Mutating a minibinder against a Rhizobiaceae ferritin-like protein

An arginine stood out at one end of the site on the target, a ferritin-like domain-containing protein from Rhizobiaceae. The starting design, a helical minibinder of 77 residues, surrounded it with both acidic and nonpolar side chains.

Target sequence: MAHTQDHFANWLRDAHGLEEQAVTMLAAQARRIENYPLLKARIEEHLAETKGHVQALQSLLDKLPNGRTSILKDVTGRLSATLQGLGGALTHDEVVKGAMAAYAFEHVEIATYRVLIAAADELGEVEAKAVFEDILADEVAMASWLEENLDDTTRLFLMRDERELQAKR

Starting binder: SLTAILEARIAMDSGPNALGDLEDIVEFKIEELETLRDSIEDDLNSEQDAKDLVETKADIAELKRMLARVHAAQAAN

Co-folded model of the target and the binder:
């Protein structure tokens, strides 16, 4: 079980980093969307969920050996890249591309939590497994919402663009 | 340095959305480190914990200076 515990710890750190990236992406999207109120509202709702996921994962990491040192290095060690990676999309279809990126990102998260659930089950990590299942439900709900709403977002973009309205965001 | 990176980003784009993005990131990192600080203070068990506490407090102070710089840039708009 020593190798399994090491993989679990590493994948948990990866999930924490993914959730931090999601906070950055969702916050930027929520700020920039102007003409797509249903999409904006759902992104704002999921942003709040995602901040909660970060805190839940930190609580699990804190329980690992050297967990506090690992959290400190992860939070601070990625900050320079995060600050450098900021920027609005320059394309005219920003809102459509943003929804596409959010949809793809959700599926990376879904895969990550399925891997973590399997590892937690093998290790008998009952509390961690329950946390991952709760988070997975949020990610599946967001992915399903985006899947069901990409059509309407795209059609609204095309309509606004054809009418020479501000369609970008 | 983080401060140099922040200044370069502000110099590249000081519009309200760009500054808001910087503000959100810095604020969230402060929240994360403050949660970590409190956890260490509540259960301080080792020399490594003590070193981590000092470093965490120093990093919070640096991020708060960065946040003040973002707020100053916002006020100049």
């Amino acid at each position: 079980m020593a190798h399994t515990q090491d993989h679990f710890a590493n994948w948990l750190r990866d999930a924490h980093g993914l959730e931090e990236q999601a906070v950055t992406m969702l916050a930027a999207q929520a700020r920039r969307i102007e003409n797509y109120p249903l999409l904006k509202a759902r992104i704002e709702e999921h942003l709040a969920e995602t901040k909660g996921h970060v805190q839940a994962l930190q609580s699990l990491l804190d329980k690992l050996p050297n967990g506090r040192t690992s959290i400190l290095k992860d939070v601070t060690g990625r900050l320079s890249a995060t600050l450098q990676g900021l920027g609005g999309a320059l394309t005219h279809d920003e809102v459509v591309k943003g929804a596409m990126a959010a949809y793809a990102f959700e599926h990376v998260e879904i895969a990550t939590y399925r891997v973590l659930i399997a590892a937690a089950d093998e290790l008998g990590e009952v509390e961690a497994k329950a946390v991952f299942e709760d988070i997975l439900a949020d990610e599946v709900a967001m992915a399903s919402w985006l899947e069901e709403n990409l059509d309407d977002t795209t059609r609204l973009f095309l309509m606004r663009d054809e009418r020479e309205l501000q369609a970008k965001r | 340095s983080l401060t140099a990176i922040l200044e370069a980003r502000i110099a590249m784009d000081s519009g309200p959305n760009a500054l808001g993005d910087l503000e959100d990131i810095v604020e969230f990192k402060i929240e994360e480190l403050e949660t970590l600080r409190d956890s260490i203070e509540d259960d301080l068990n080792s020399e490594q914990d003590a070193k981590d506490l000092v470093e965490t407090k120093a990093d919070i102070a640096e991020l708060k200076r960065m946040l003040a710089r973002v707020h100053a840039a916002q006020a100049a708009n």

All structures and binding effects here were computed rather than measured, so however plausible, they remain predictions.

That arginine, target R68, formed salt bridges with binder D43 and D49. The binder's second helix ran from there to target R31, while its first helix lay against target L79, S80 and L83. Each candidate was made from the best design so far, called the template, and compared with it. Residues below belong to the binder unless marked as the target's.

Candidate 1 carried L2→I and I5→L in the first helix, and predicted binding was much weaker. Both positions had rested against target S80, and neither did afterward. R9 also lost its hydrogen bond to the backbone of target L83. These swaps changed branching without changing size, which suggested that shape mattered here.

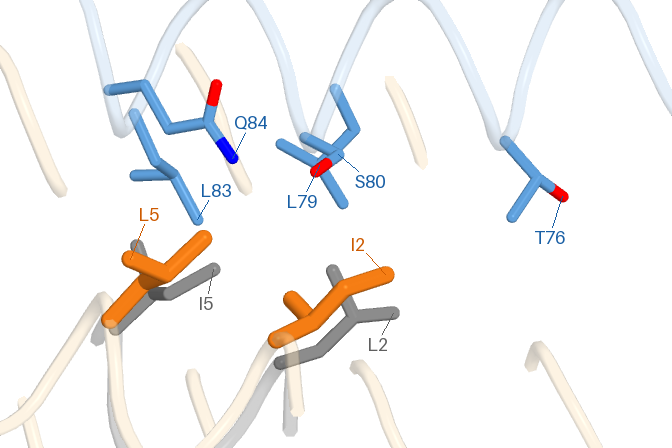
L2→I and I5→L beside target L79, S80, L83 and Q84, with old side chains in gray, new ones in orange and target residues in blue. Here and below, any dashes link polar atoms that lie close in one sampled model; the description keeps to bonds found in a majority of the models.

Candidate 2 combined K29→M in the second helix with L63→Q in the third, a pair predicted to be severely damaging. The complex could not be modelled reliably. In the template, K29 had formed a salt bridge with target E20 and leaned on target L79, which L63 only grazed. Losing the positive charge may have been costly because E32 also sat close to target E20.

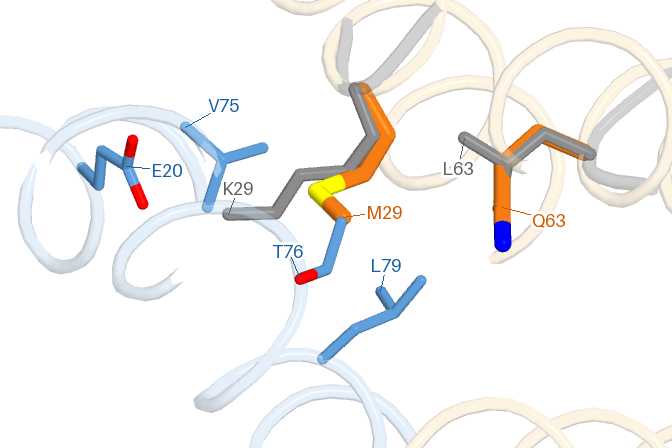
K29→M and L63→Q, overlaid on the template's pose, near target E20, V75, T76 and L79.

Candidate 3, with L2→F and N17→Q, was computed to be highly unfavorable and gave no dependable placement on the target. L2 had fitted against target L79 and S80, whereas N17, early in the second helix, had only brushed target R31, R32 and R169. Crowding by the aromatic ring was one possible cause, but neither mutation was tested alone.

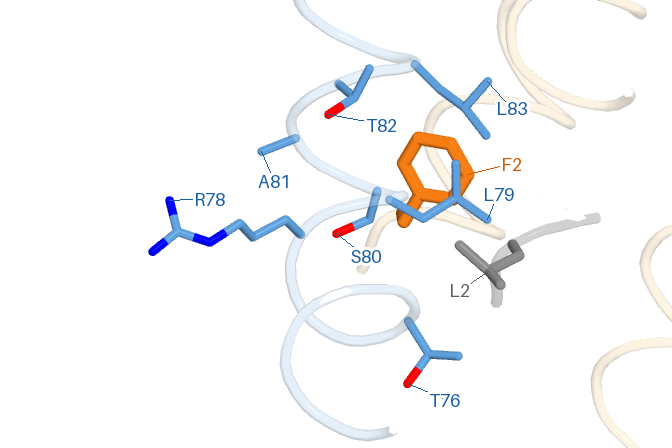
L2→F, overlaid on the template's pose, near target L79, S80 and L83.

Candidate 4 introduced L22→V and D49→S, and predicted binding became far weaker, with no convincing bound structure. L22 in the second helix had touched target L86, and D49 in the third had paired with target R68. Valine has less reach and serine has no charge, so both ends of the interface may have loosened.

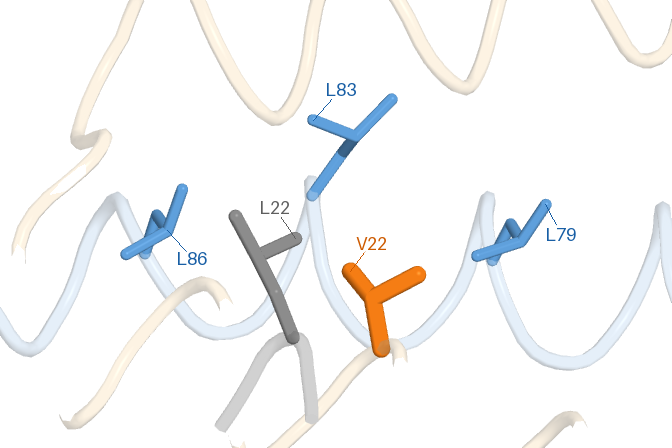
L22→V with target L79, L83 and L86.

Candidate 5 brought together S14→N in a loop with A18→F and I25→V in the second helix, and was predicted to be advantageous. A18 had made no lasting contact, but F18 lay against target L86 and G87. V25 kept target T82 and L86 while giving up target T24, and position 14 stayed off the interface. Nearby, R9 gained a hydrogen bond to the backbone of target Q84 and D21 a salt bridge with target R32, although E55 lost its bridge to target K73. Covering the nonpolar target loop with a ring was a plausible but unisolated source of the gain. This candidate became the template.

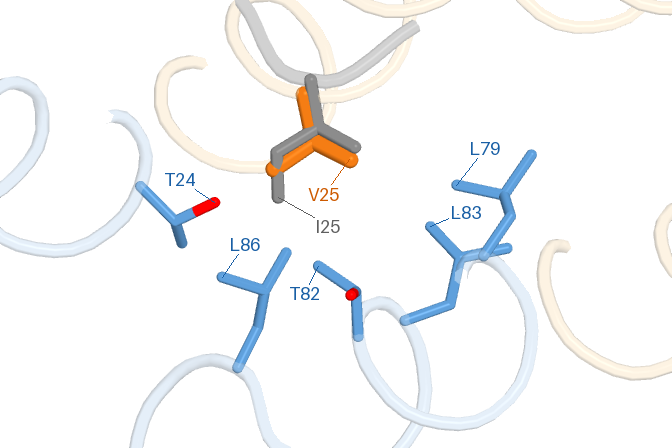
I25→V among target T24, T82 and L86.

Candidate 6 placed glutamines in the first helix, I5→Q and R9→Q, and was computed to be strongly unfavorable. Q5 exchanged packing against target S80 and L83 for a hydrogen bond to that serine. Q9 touched target L83 but lacked the arginine's hydrogen bonds to the backbone of target L83, Q84 and L86. Arginine suits the free carbonyls at the end of a helix, and a shorter, neutral amide probably could not stand in for it.

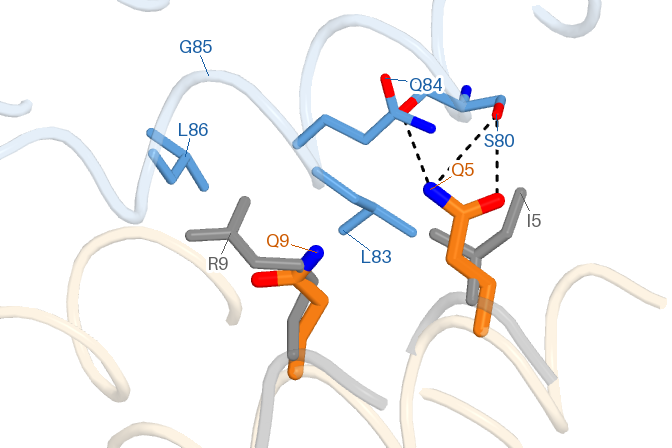
I5→Q and R9→Q beside target S80, L83, Q84 and L86.

Candidate 7 changed each helix, through R9→Y, F28→E and T56→V. Predicted binding was much weaker, and no trustworthy complex emerged. The mutations removed both the arginine that bonded to the target backbone and the ring that had covered target V23, K51 and V54. Either loss seemed a likelier cause than that of T56, which had scarcely reached target L72.

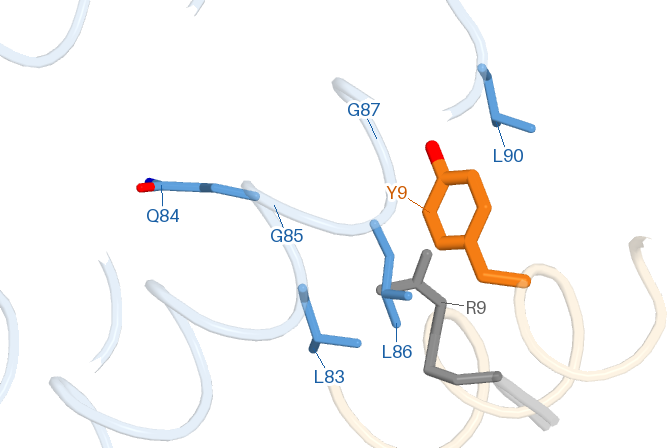
R9→Y near target L83, Q84, L86 and G87.

Candidate 8 carried T35→R and E41→K in the second helix and was computed to be favorable. T35 had hydrogen-bonded to target Q55. The longer R35 lay along target Q55 and Q58 and bonded to the latter, while K29 gained a hydrogen bond to the backbone of target V75. Position 41 had no stable contact before or after, so arginine's reach was the more direct explanation, though the added positive charge could also have helped. Both mutations entered the template.

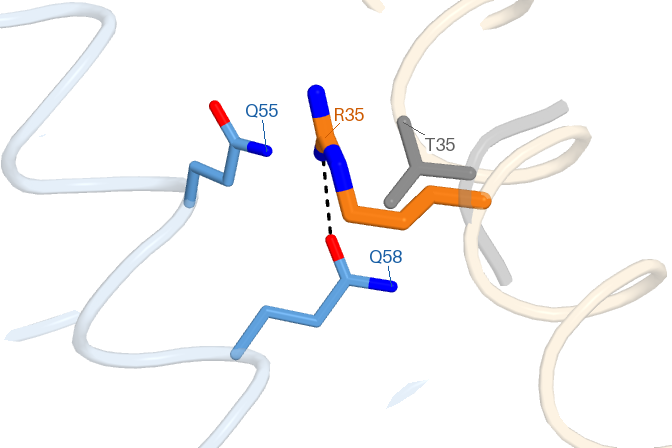
T35→R with target Q55 and Q58.

Candidate 9 paired S39→D in the second helix with D52→L in the third and was predicted to be very damaging. S39 had hydrogen-bonded to target D62 and R68, whereas D39 only skimmed that arginine. L52 still met target L72 but could not reproduce the aspartate's hydrogen bonds to the side chain and backbone of target T69. Polar anchoring at this end appeared to have suffered.

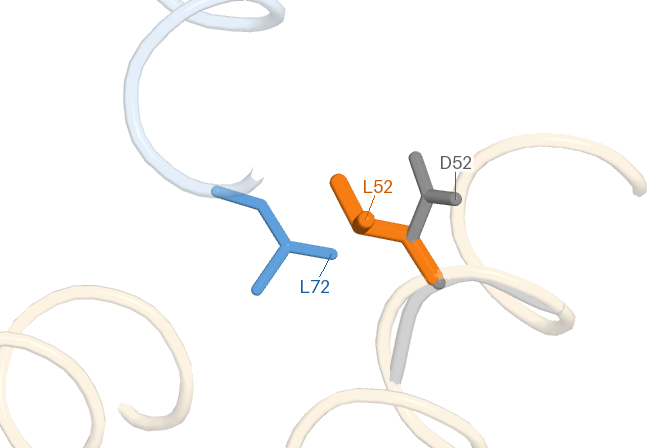
D52→L beside target L72, with the template overlaid on the new pose.

With I5→L, N17→D and D21→T, candidate 10 had far weaker predicted binding. L5 kept the isoleucine's partners this time. D17 formed a salt bridge with target R169 but came close to the like charge of target E34. T21 retained some packing but lost the salt bridges to target R31 and R32, and the backbone of G20 let go of target R31. The new charge pair apparently did not make up for those losses.

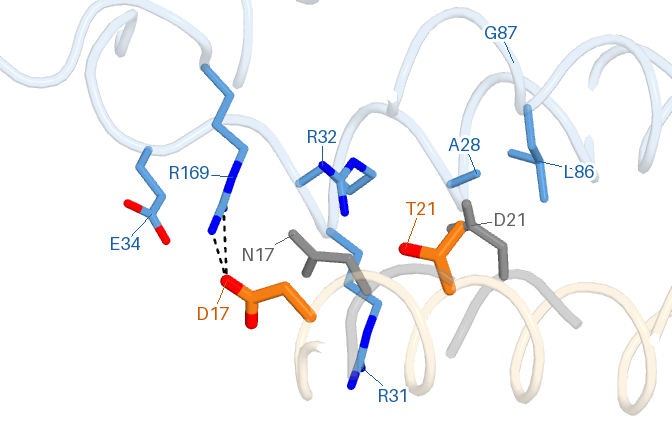
N17→D and D21→T near target R31, R32, E34 and R169.

Candidate 11 contained D24→Q, S39→K and D52→S, a set computed to be very unfavorable. No reliable bound arrangement was found, leaving only the old contacts as a guide. D24 had paired with target R31, and D52 had held target T69. Removing those acids while putting a lysine near the positive target R68 may have spoiled the charge match.

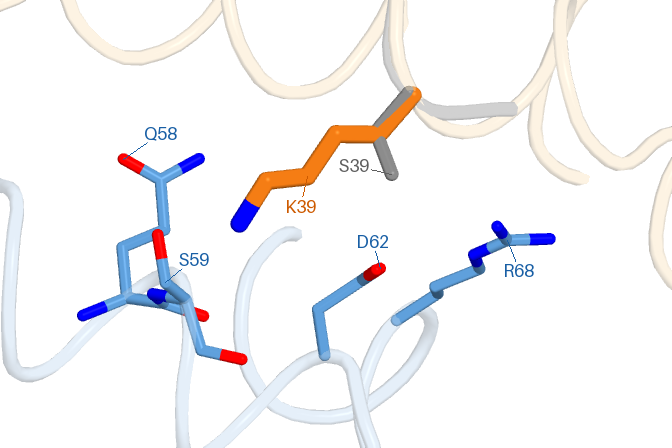
S39→K, overlaid on the template's pose, near target Q58, D62 and R68.

Candidate 12 joined S39→D to the third-helix mutations D59→T and L63→F, and predicted binding was stronger. F63 settled against target T76 and L79, where leucine had made only glancing contact, while T59 eased away from target T76. R35 gained a hydrogen bond to target Q55. D39 kept a backbone hydrogen bond with target R68 but faced the like charge of target D62, so the ring's added packing seemed the likelier benefit. The result also cast suspicion on D52→L in candidate 9, which had shared S39→D. All three mutations were carried forward.

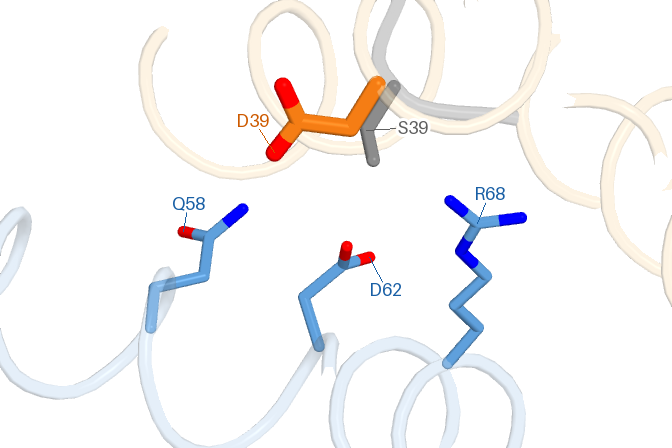
S39→D with target Q58, D62 and R68.

Candidate 13, bearing D43→F, D52→M and F63→A, was predicted to be heavily damaging and could not be placed with confidence. The loop residue D43 had paired with target R68, D52 had bonded to target T69, and F63 had covered target T76 and L79. Nonpolar side chains could not supply those polar bonds, nor alanine that surface, so any of the three might have contributed.

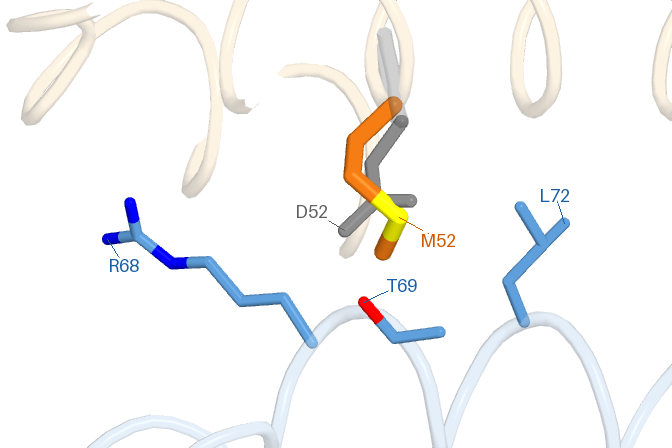
D52→M, overlaid on the template's pose, near target R68, T69 and L72.

Candidate 14 introduced N17→E, R35→S and T59→N. Its predicted binding was much weaker and its bound structure uncertain. N17 had rested against target R31 and R32, and T59 had hardly met the target. Serine was probably too short to span target Q55 and Q58 as R35 had, though its share of the loss could not be separated.

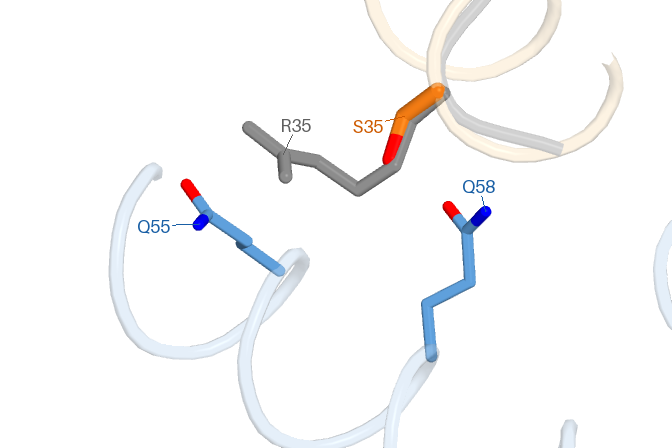
R35→S, overlaid on the template's pose, beside target Q55 and Q58.

Candidate 15 combined N17→E, F28→V and R35→L and was computed to be strongly unfavorable. The binder sat differently on the target, with E17 making no persistent contact. V28 had left target V23, K51 and V54 and merely grazed target R31, while L35 had left the target glutamines for a faint touch on target R78. The large side chains at 28 and 35 may have helped hold the second helix in register.

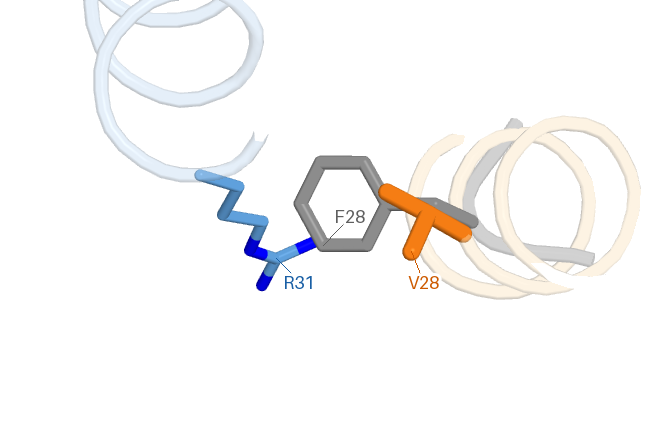
F28→V near target R31, with the template overlaid on the new pose.

The best design overall was candidate 12, carrying S14→N, A18→F, I25→V, T35→R, S39→D, E41→K, D59→T and L63→F. Its predicted binding was far stronger than that of the starting design, and its interface was modelled with confidence.

Final binder: SLTAILEARIAMDNGPNFLGDLEDVVEFKIEELERLRDDIKDDLNSEQDAKDLVETKATIAEFKRMLARVHAAQAAN

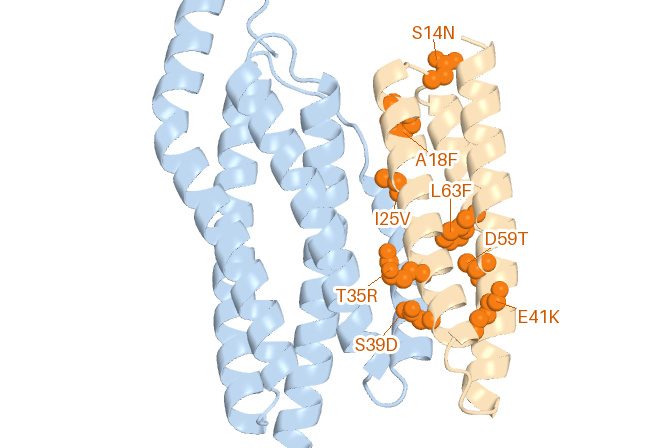
The whole final complex, with the target in pale blue, the binder in pale orange and side chains that differ from the start as orange spheres.

Taken together, the predictions favored acidic anchors at both ends of the site: D21 and D24 facing target R31 and R32, D43 and D49 around target R68, and D52 hydrogen-bonded to target T69. They favored long basic side chains at R9 for the backbone around target L83, at K29 for target E20, and at R35 for target Q55 and Q58. Packing came from aliphatic L2, I5, L22, V25 and L36, and from aromatic rings at F18 by target L86, F28 by target V23 and V54, and F63 by target T76 and L79.

The predictions disfavored candidates that neutralized the anchors, replaced those basic residues, shrank the rings at 28 or 63, or reshaped positions 2 and 5. Because mutations always came in groups, each single-position preference remained an inference.